# A nanobody against a CueP family metal-binding protein

The target is a CueP family metal-binding protein from Bacillaceae, and the binder is a nanobody of 116 residues.

Target sequence: MLRKWIVLLTMSCMIGLIGCSNEETSLSDEEVKTMIHEYSTDQLEATSASVNANQLIVEKDNETMAYDLPEEEFFLSIAPFQNATHPCTYHSLTGCQSELTDTTFDVYIEDADGNIIVNKEMTSFNNGFIDIWLPRNEKFYVTISYQDKEAKAELSTFDDDPTCITTMQLL

Starting nanobody: QVQLVESGGGLVQPGGRLRLSCAASGFTFEYTQMQWYRQSPGTERELVAAIQTSLDLTDYGDSVKGRFTISRDNAKTTVYLEMNSLKPEDTATYYCSAAKGSYWYWGRGTQVTVSS

Predicted complex (target, then binder):
């Protein structure tokens, strides 16, 4: 019953009807965020799953699928480290690994106006990364603390920015 | 455009001292980590010292701890390496490095030679 009406609504979209009633026929922002989390925590499997500034890209069964990220939010994945790291531009949900797994950090993020965006504890996944959704097209000032050590970075969320941060060394 | 310019290298006798400078531009100096690395021919780059530029949080390679001191001058956007009690094994090209975003940037290096 619902799928028949969705088909009628998509036919009506050719004549200018409301496209918002087709939410069931496409991935919502919540669905994409859930999917990213499930790849990050090994609840979904793929040959690869990675996130650039604009899309989740999944390779599975010799096919490539691309899902748009939320229009208003940017995906950042950060692996704080003490000793060893690797170069990373776009975060691989299935491939990126870092040394501080299952570790709780204090995360503090301000925007350029000094508004506090994040001020909480965050625990890295078993891949060593913490995942953060930030407003797009802004600069942010990030402080990450663990025990008596700290790292700071200026990060940004523009369309050509990396999604993978492996340059934050705790000293 | 990130730029890192090292200076202050040279030839010095064992037991001598040098001060290296790294002038930095093209990023927010207070929100980065800056490092000194060194490399001798046929070896990989080795961490010498690191500093968080907003605080005096530092770390040192085991071979230089107690002899070298990293410091910063935020007004000049410059990092220094004071090298004391220099040994022949400190002979290397010294590179300045800084983080911006997802990337580490490198200067061209300055040569330090410790020889009699």
């Amino acid at each position: 019953m619902l799928r028949k009406w969705i088909v009628l609504l998509t036919m009506s979209c050719m004549i200018g009807l409301i496209g918002c009633s087709n939410e069931e026929t496409s991935l919502s922002d919540e669905e994409v965020k859930t999917m990213i989390h499930e790849y990050s925590t090994d609840q979904l499997e793929a040959t690869s799953a990675s996130v650039n500034a604009n899309q989740l890209i999944v390779e599975k069964d010799n096919e490539t699928m691309a899902y748009d990220l939320p229009e208003e939010e940017f995906f950042l994945s950060i692996a704080p480290f003490q000793n060893a790291t690797h170069p990373c531009t776009y975060h691989s949900l299935t491939g990126c690994q870092s040394e501080l797994t299952d570790t709780t950090f204090d995360v503090y993020i301000e925007d350029a106006d000094g508004n506090i965006i994040v001020n909480k504890e965050m625990t890295s996944f078993n891949n060593g990364f913490i995942d953060i959704w930030l407003p797009r097209n802004e600069k942010f000032y990030v402080t990450i603390s663990y025990q008596d050590k700290e790292a700071k970075a200026e990060l940004s969320t523009f369309d050509d920015d990396p999604t993978c941060i492996t340059t934050m060394q705790l000293l | 455009q990130v730029q890192l310019v090292e200076s202050g290298g040279g030839l010095v006798q064992p037991g001598g001292r040098l001060r290296l400078s790294c002038a930095a531009s093209g990023f927010t100096f207070e929100y980065t980590q800056m490092q000194w690395y060194r490399q001798s021919p046929g070896t990989e780059r080795e961490l010498v010292a690191a500093i968080q530029t907003s605080l005096d949080l530092t770390d040192y390679g085991d071979s230089v701890k107690g002899r070298f001191t990293i410091s910063r001058d935020n007004a000049k956007t410059t990092v220094y390496l004071e090298m004391n009690s220099l040994k022949p094994e400190d002979t290397a090209t010294y590179y300045c490095s800084a983080a911006k975003g997802s990337y580490w940037y490198w200067g061209r290096g300055t040569q330090v030679t410790v020889s009699s």

Residues are numbered sequentially along each chain, without an antibody numbering scheme. All structures here were computed, and every verdict on binding was calculated from them rather than measured.

The site on the target combined a strand surface, made of Y141 and K149 through L155, with neighboring loops that included T85 to T89 and P162 to the terminal L171. In the starting model, the binder's CDR1 lay against the strands and Q169, CDR2 reached E150 and L171, and CDR3 met the loops around P162 and T167. Each step was made on the best design so far and compared with it.

## The target's C-terminal loop

The first step, Q33L in CDR1, appeared to improve predicted binding. The binder's Q33 had hydrogen bonded to target Q169 and rested against both Q169 and L171. Leucine kept only the packing on Q169, and the binder's T28 lost a hydrogen bond to target E154.

CDR2 also changed partners. Its Q52 left target Q169 and L171 for a hydrogen bond to the K152 backbone, while its L55 settled onto target E150 and K152. The benefit may have come from this new seating on the strand as much as from the leucine itself. Q33L was carried forward.

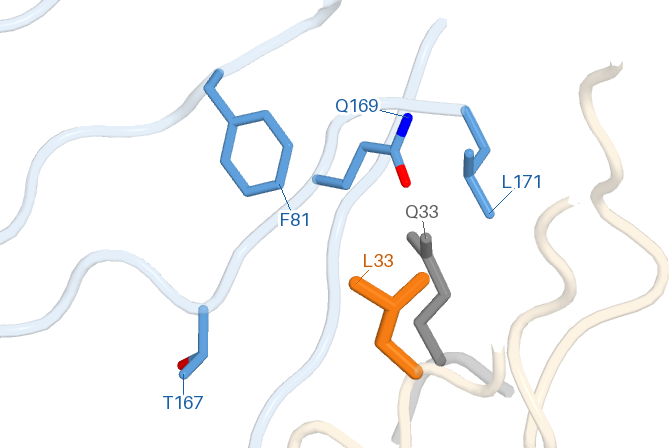
Q33L beside target F81, T167, Q169 and L171, with the old side chain in gray, the new one in orange and target residues in blue. Each close-up shows one of several predicted models, with close polar atoms joined by dashes; some don't hold up in repeat predictions, and the text doesn't count them.

The next step paired G101S with Y103D in CDR3, and in the models it seemed to favor complex formation. Binder position 101 kept its backbone hydrogen bond to target T167. At 103, the tyrosine had lain against target P162, whereas the aspartate only grazed T167.

These contacts did not explain the gain. Serine may have steadied the loop by being less flexible than glycine, but neither edit was tested alone, so neither could take the credit. Both were kept.

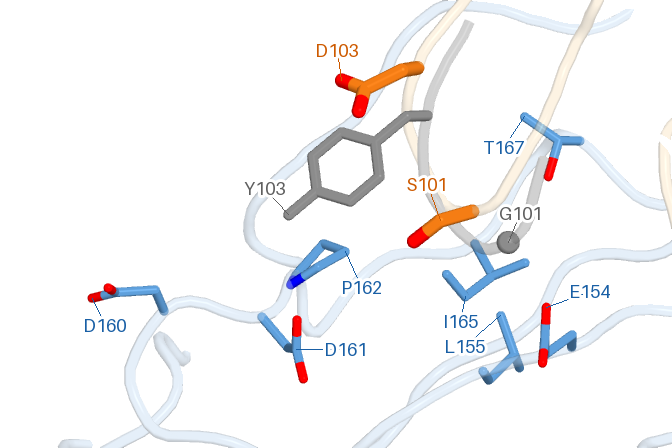
G101S and Y103D with target E154, L155, P162 and T167.

The A99I variant was predicted to bind far worse. The binder's A99 had sat against target T167, and with isoleucine there the complex could no longer be modelled reliably. With no trustworthy contacts to compare, one can only infer that a larger side chain did not suit this part of CDR3. Alanine stayed.

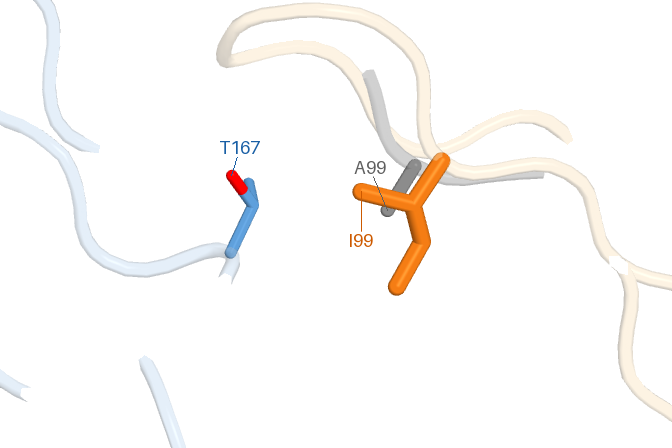
A99I next to target T167.

## The strand surface around E154

With Y31W installed in CDR1, the nanobody was expected to be a far inferior binder. Tryptophan covered the same target residues as tyrosine: Y141, K152, A153 and E154. The changes lay elsewhere, as binder L55 lost its packing on target E150 and A151, and binder K100 lost its salt bridge to E154.

A new salt bridge from binder D59 to target K149 did not make up for this. The larger ring may have shifted how the neighboring loops met the strand, and the edit was dropped.

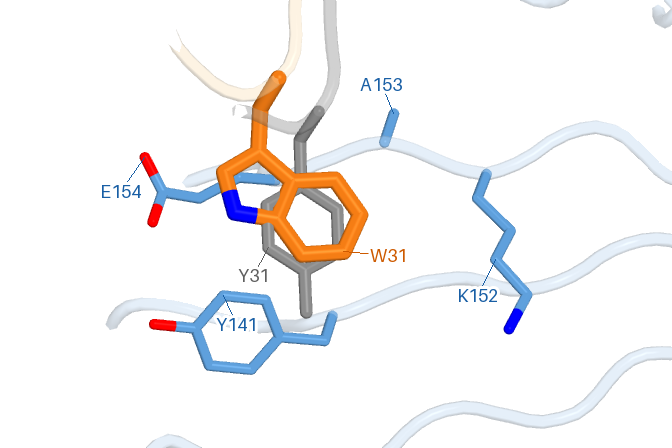
Y31W against target Y141, K152, A153 and E154.

After K100Y in CDR3, computed binding deteriorated. The binder's lysine had formed a salt bridge with target E154. Tyrosine still hydrogen bonded to that glutamate and packed against it, but offered no opposite charge.

The binder gained hydrogen bonds to E154 through T28 and S101, and a contact with L171 through A50. However, its Y31 and Q52 no longer packed on target K152, and its L55 left A151. The charge pair and the original strand packing seemed worth more than the added hydrogen bonds, so K100 remained.

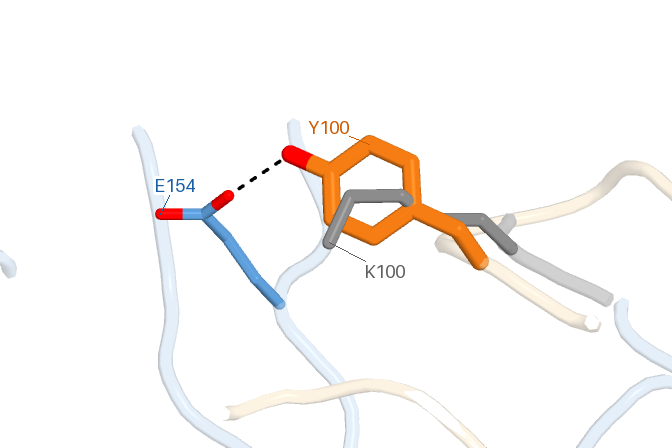
K100Y beside target E154.

## CDR2 and the stretch from D148 to K152

L55S appeared to impair binding in the prediction. The binder's leucine had spanned target E150, A151 and K152, while the short, polar serine made no lasting contact. Even charged residues such as glutamate and lysine have nonpolar stems on which a leucine can rest.

Binder Q52 also let go of target K152 and bonded to the backbones of E150 and Q169 instead, and binder L33 came off Q169. This partly reversed the seating gained in the first step, suggesting that L55 helped hold CDR2 on the strand. The edit was discarded.

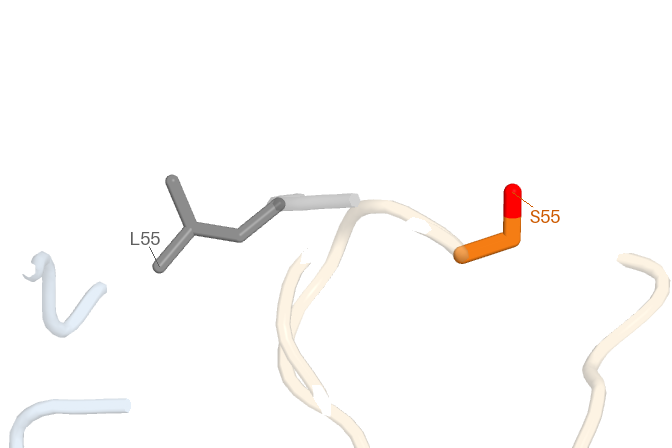
L55S, with the old binder laid onto the new pose and no target residue near enough to be drawn.

Relative to the best design so far, I51V with L55M seemed to leave modelled complex formation about the same. Binder position 51 only brushed target L171, as either isoleucine or valine. Methionine at 55 preserved the packing on E150, A151 and K152 and also reached L171, while binder W104 picked up target P87.

Read alongside the serine result, this suggested that position 55 needed a nonpolar side chain long enough to cover the strand. The extra contacts brought no clear benefit, and neither edit was retained.

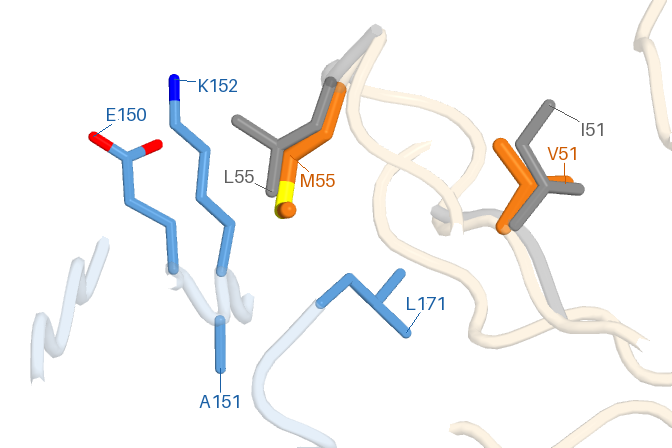
I51V and L55M with target E150, A151, K152 and L171.

The L57R variant was predicted to bind better. The binder's leucine had packed on target E150 and L171, and arginine kept both contacts. It added a salt bridge to E150 and hydrogen bonds to the backbones of D148 and L171.

Arginine plausibly suited this acidic edge because its long stem could stand in for leucine while its charged tip reached polar groups that leucine could not use. L57R joined the best design so far.

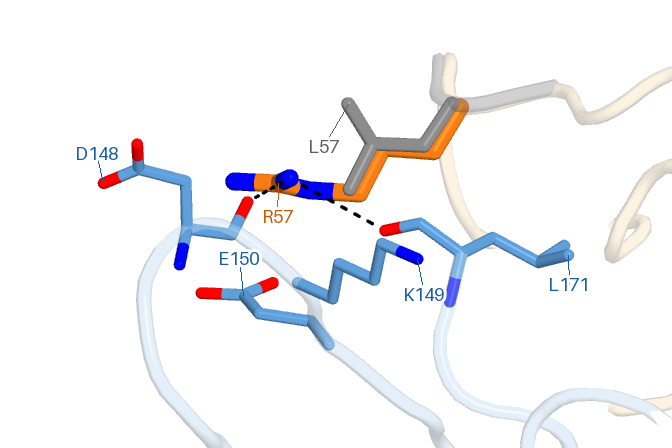
L57R among target D148, K149, E150 and L171.

With Q52D in CDR2 and S102G in CDR3 installed together, the design was expected to be a much weaker binder. The binder's Q52 had packed on target K152 and hydrogen bonded to its backbone. Aspartate lost both interactions and lay against L171, with its negative charge near that of target E150.

At binder position 102, glycine exchanged the serine's packing on target P162 for faint contacts across the surrounding loops. Binder Y31 also lost its packing on K152, A153 and E154. This step alone could not apportion the damage, and both edits were rejected.

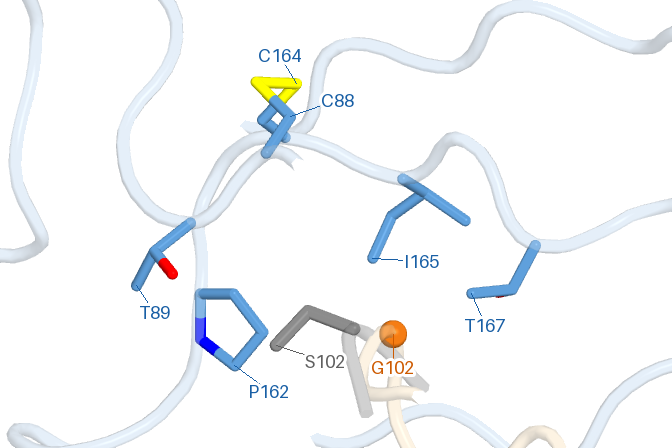
S102G near target C88, T89, P162, C164 and T167.

On its own, Q52D also made computed binding deteriorate sharply. The aspartate hardly reached target K152 or L171, and binder K100 lost its salt bridge to E154, although binder A50 gained a contact with L171.

Q52D was therefore enough for a large predicted loss. Repulsion from E150 was not evident this time, so the likelier common cause was the lost hold on K152. Aspartate is shorter than glutamine and cannot donate a side-chain hydrogen bond to a backbone carbonyl. Q52 stayed.

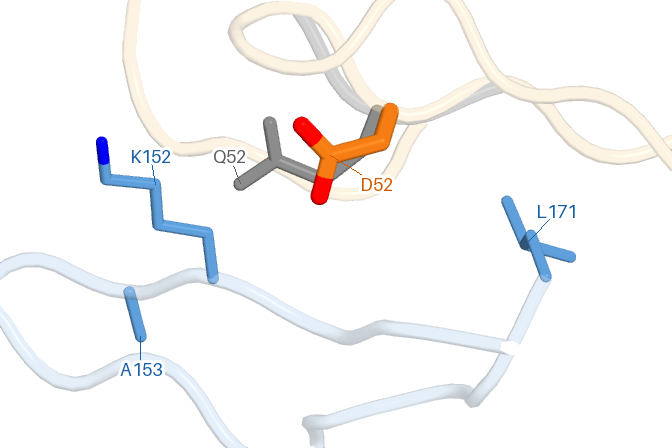
Q52D with target K152, A153 and L171.

## CDR1 on the strands and CDR3 near P162

Y31W combined with S102G appeared to impair modelled binding. The binder's tryptophan still packed on target Y141, K152 and A153, but met E154 through a hydrogen bond between the two backbones. Glycine at 102 again had only glancing contacts where serine had rested on target P162.

The binder also lost the L55 contact with A151, the K100 salt bridge to E154 and the S101 backbone bond to T167, while its T28 gained a bond to E154. Both the strand and loop contacts were disturbed, and the pair was set aside.

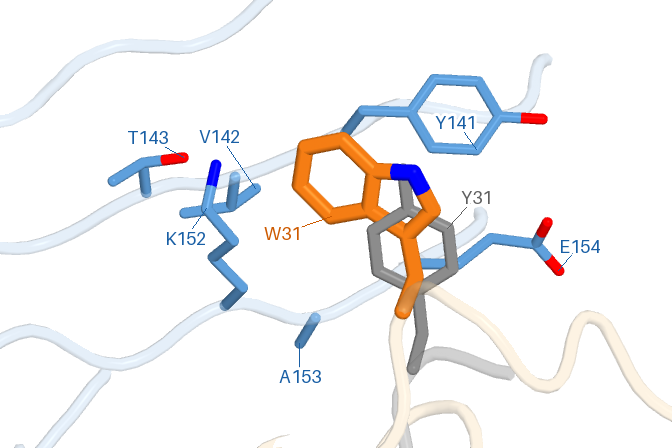
Y31W with target Y141, K152, A153 and E154.

Tried alone on the design that now carried R57, Y31W seemed to strongly disfavor complex formation in the models. The ring kept the same target partners as tyrosine, binder A50 gained L171, and binder L55 once more lost A151.

Such small contact changes did not explain so large a drop. Still, every tryptophan variant fared worse and lost that A151 contact, which was consistent with a ring too bulky for the preferred seating. Y31 was retained.

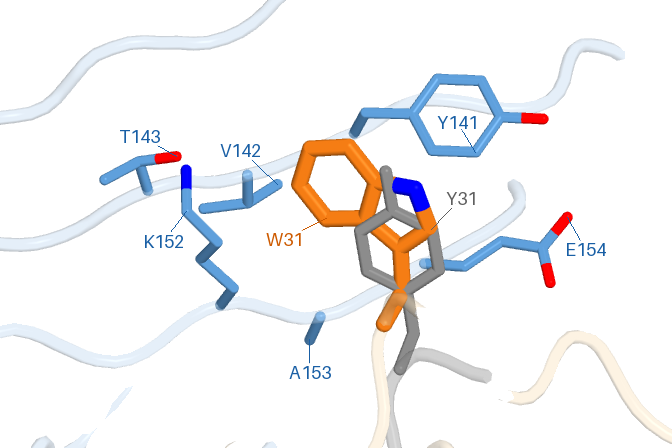
Y31W against target Y141 and the stretch from K152 to E154.

The variant with S102G and D103R was predicted to bind about as well as the best design so far. Glycine again gave up firm packing on target P162. Arginine at binder position 103, replacing an aspartate that had only skimmed T167, took over that packing and hydrogen bonded to the backbone of target D160.

Binder S101 lost its bond to T167, and binder W104 traded target T85 for F81. Gains and losses seemed to cancel, and the pair was not adopted.

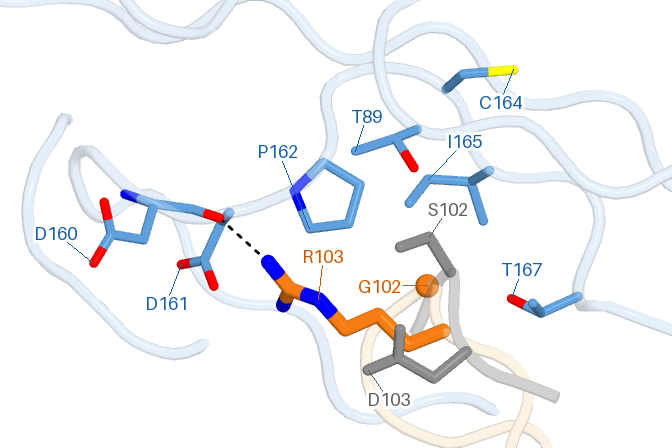
S102G and D103R near target D160, P162, C164 and T167.

With only S102G installed, the nanobody was expected to be an inferior binder. The packing on target P162 disappeared, and the backbone hydrogen bond to T167 passed from binder S101 to G102. S101 bonded to the backbone of target E154 instead.

Removing the serine side chain may have loosened the loop as well as uncovering P162. The result also implied that D103R had compensated for the glycine in the previous step, although D103R was never tried alone. S102 stayed.

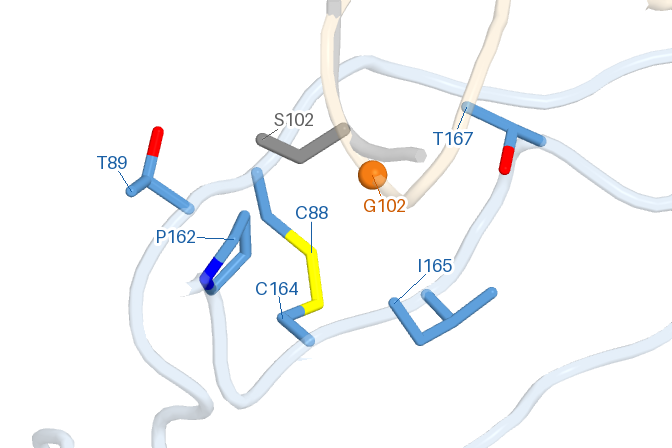
S102G with target C88, T89, P162, I165 and T167.

With A99H, computed binding deteriorated greatly. Histidine at this binder position packed on target T167 just as alanine had, so the contacts offered no explanation. Since isoleucine had also fared very poorly despite its different chemistry, size was the most plausible shared problem. The edit was rejected.

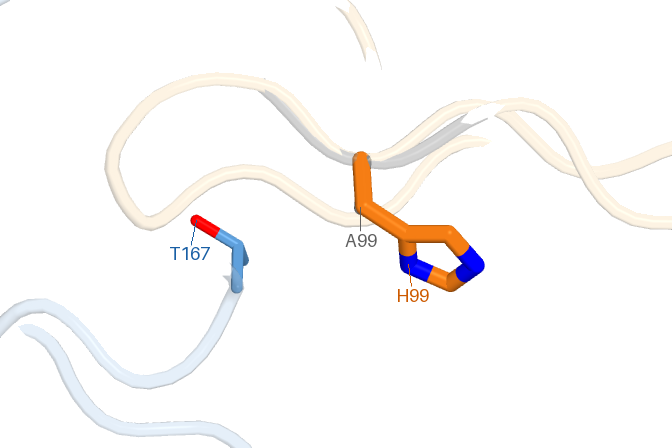
A99H next to target T167.

## The resulting interface

The best design overall carried Q33L, L57R, G101S and Y103D. It was predicted to bind far better than the starting nanobody, and its interface was modelled with confidence.

Final sequence: QVQLVESGGGLVQPGGRLRLSCAASGFTFEYTLMQWYRQSPGTERELVAAIQTSLDRTDYGDSVKGRFTISRDNAKTTVYLEMNSLKPEDTATYYCSAAKSSDWYWGRGTQVTVSS

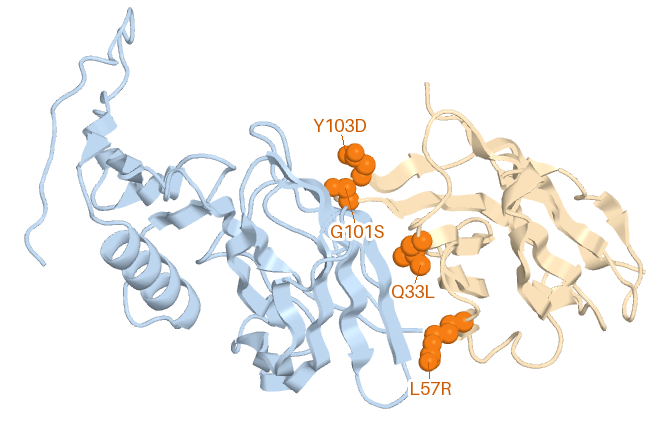
The whole final complex, with the target in pale blue, the binder in pale orange and the side chains that differ from the start as orange spheres.

On the target's strands, the predictions favored tyrosine at binder position 31 over Y141 and K152 to E154, and glutamine at 52 to reach the K152 backbone. They also favored a sizeable nonpolar side chain at 55, with leucine preferred to serine and methionine apparently tolerated. Positive charges suited the acidic residues on either side, with binder R57 facing target E150 and binder K100 facing E154.

Along the target's loops, the preferred binder placed L33 and the hydrogen-bonding Q35 at Q169, a small alanine at 99 against T167, and S102 on P162. Its S101 backbone bonded to T167, and its W104 covered T85 and T167. Q35 and W104 were never varied, and S101 and D103 were supported only as a pair.

The predictions argued against added bulk at binder positions 31 and 99, aspartate at 52, serine at 55, tyrosine in place of the charge at 100, and glycine at 102 without another residue to cover target P162.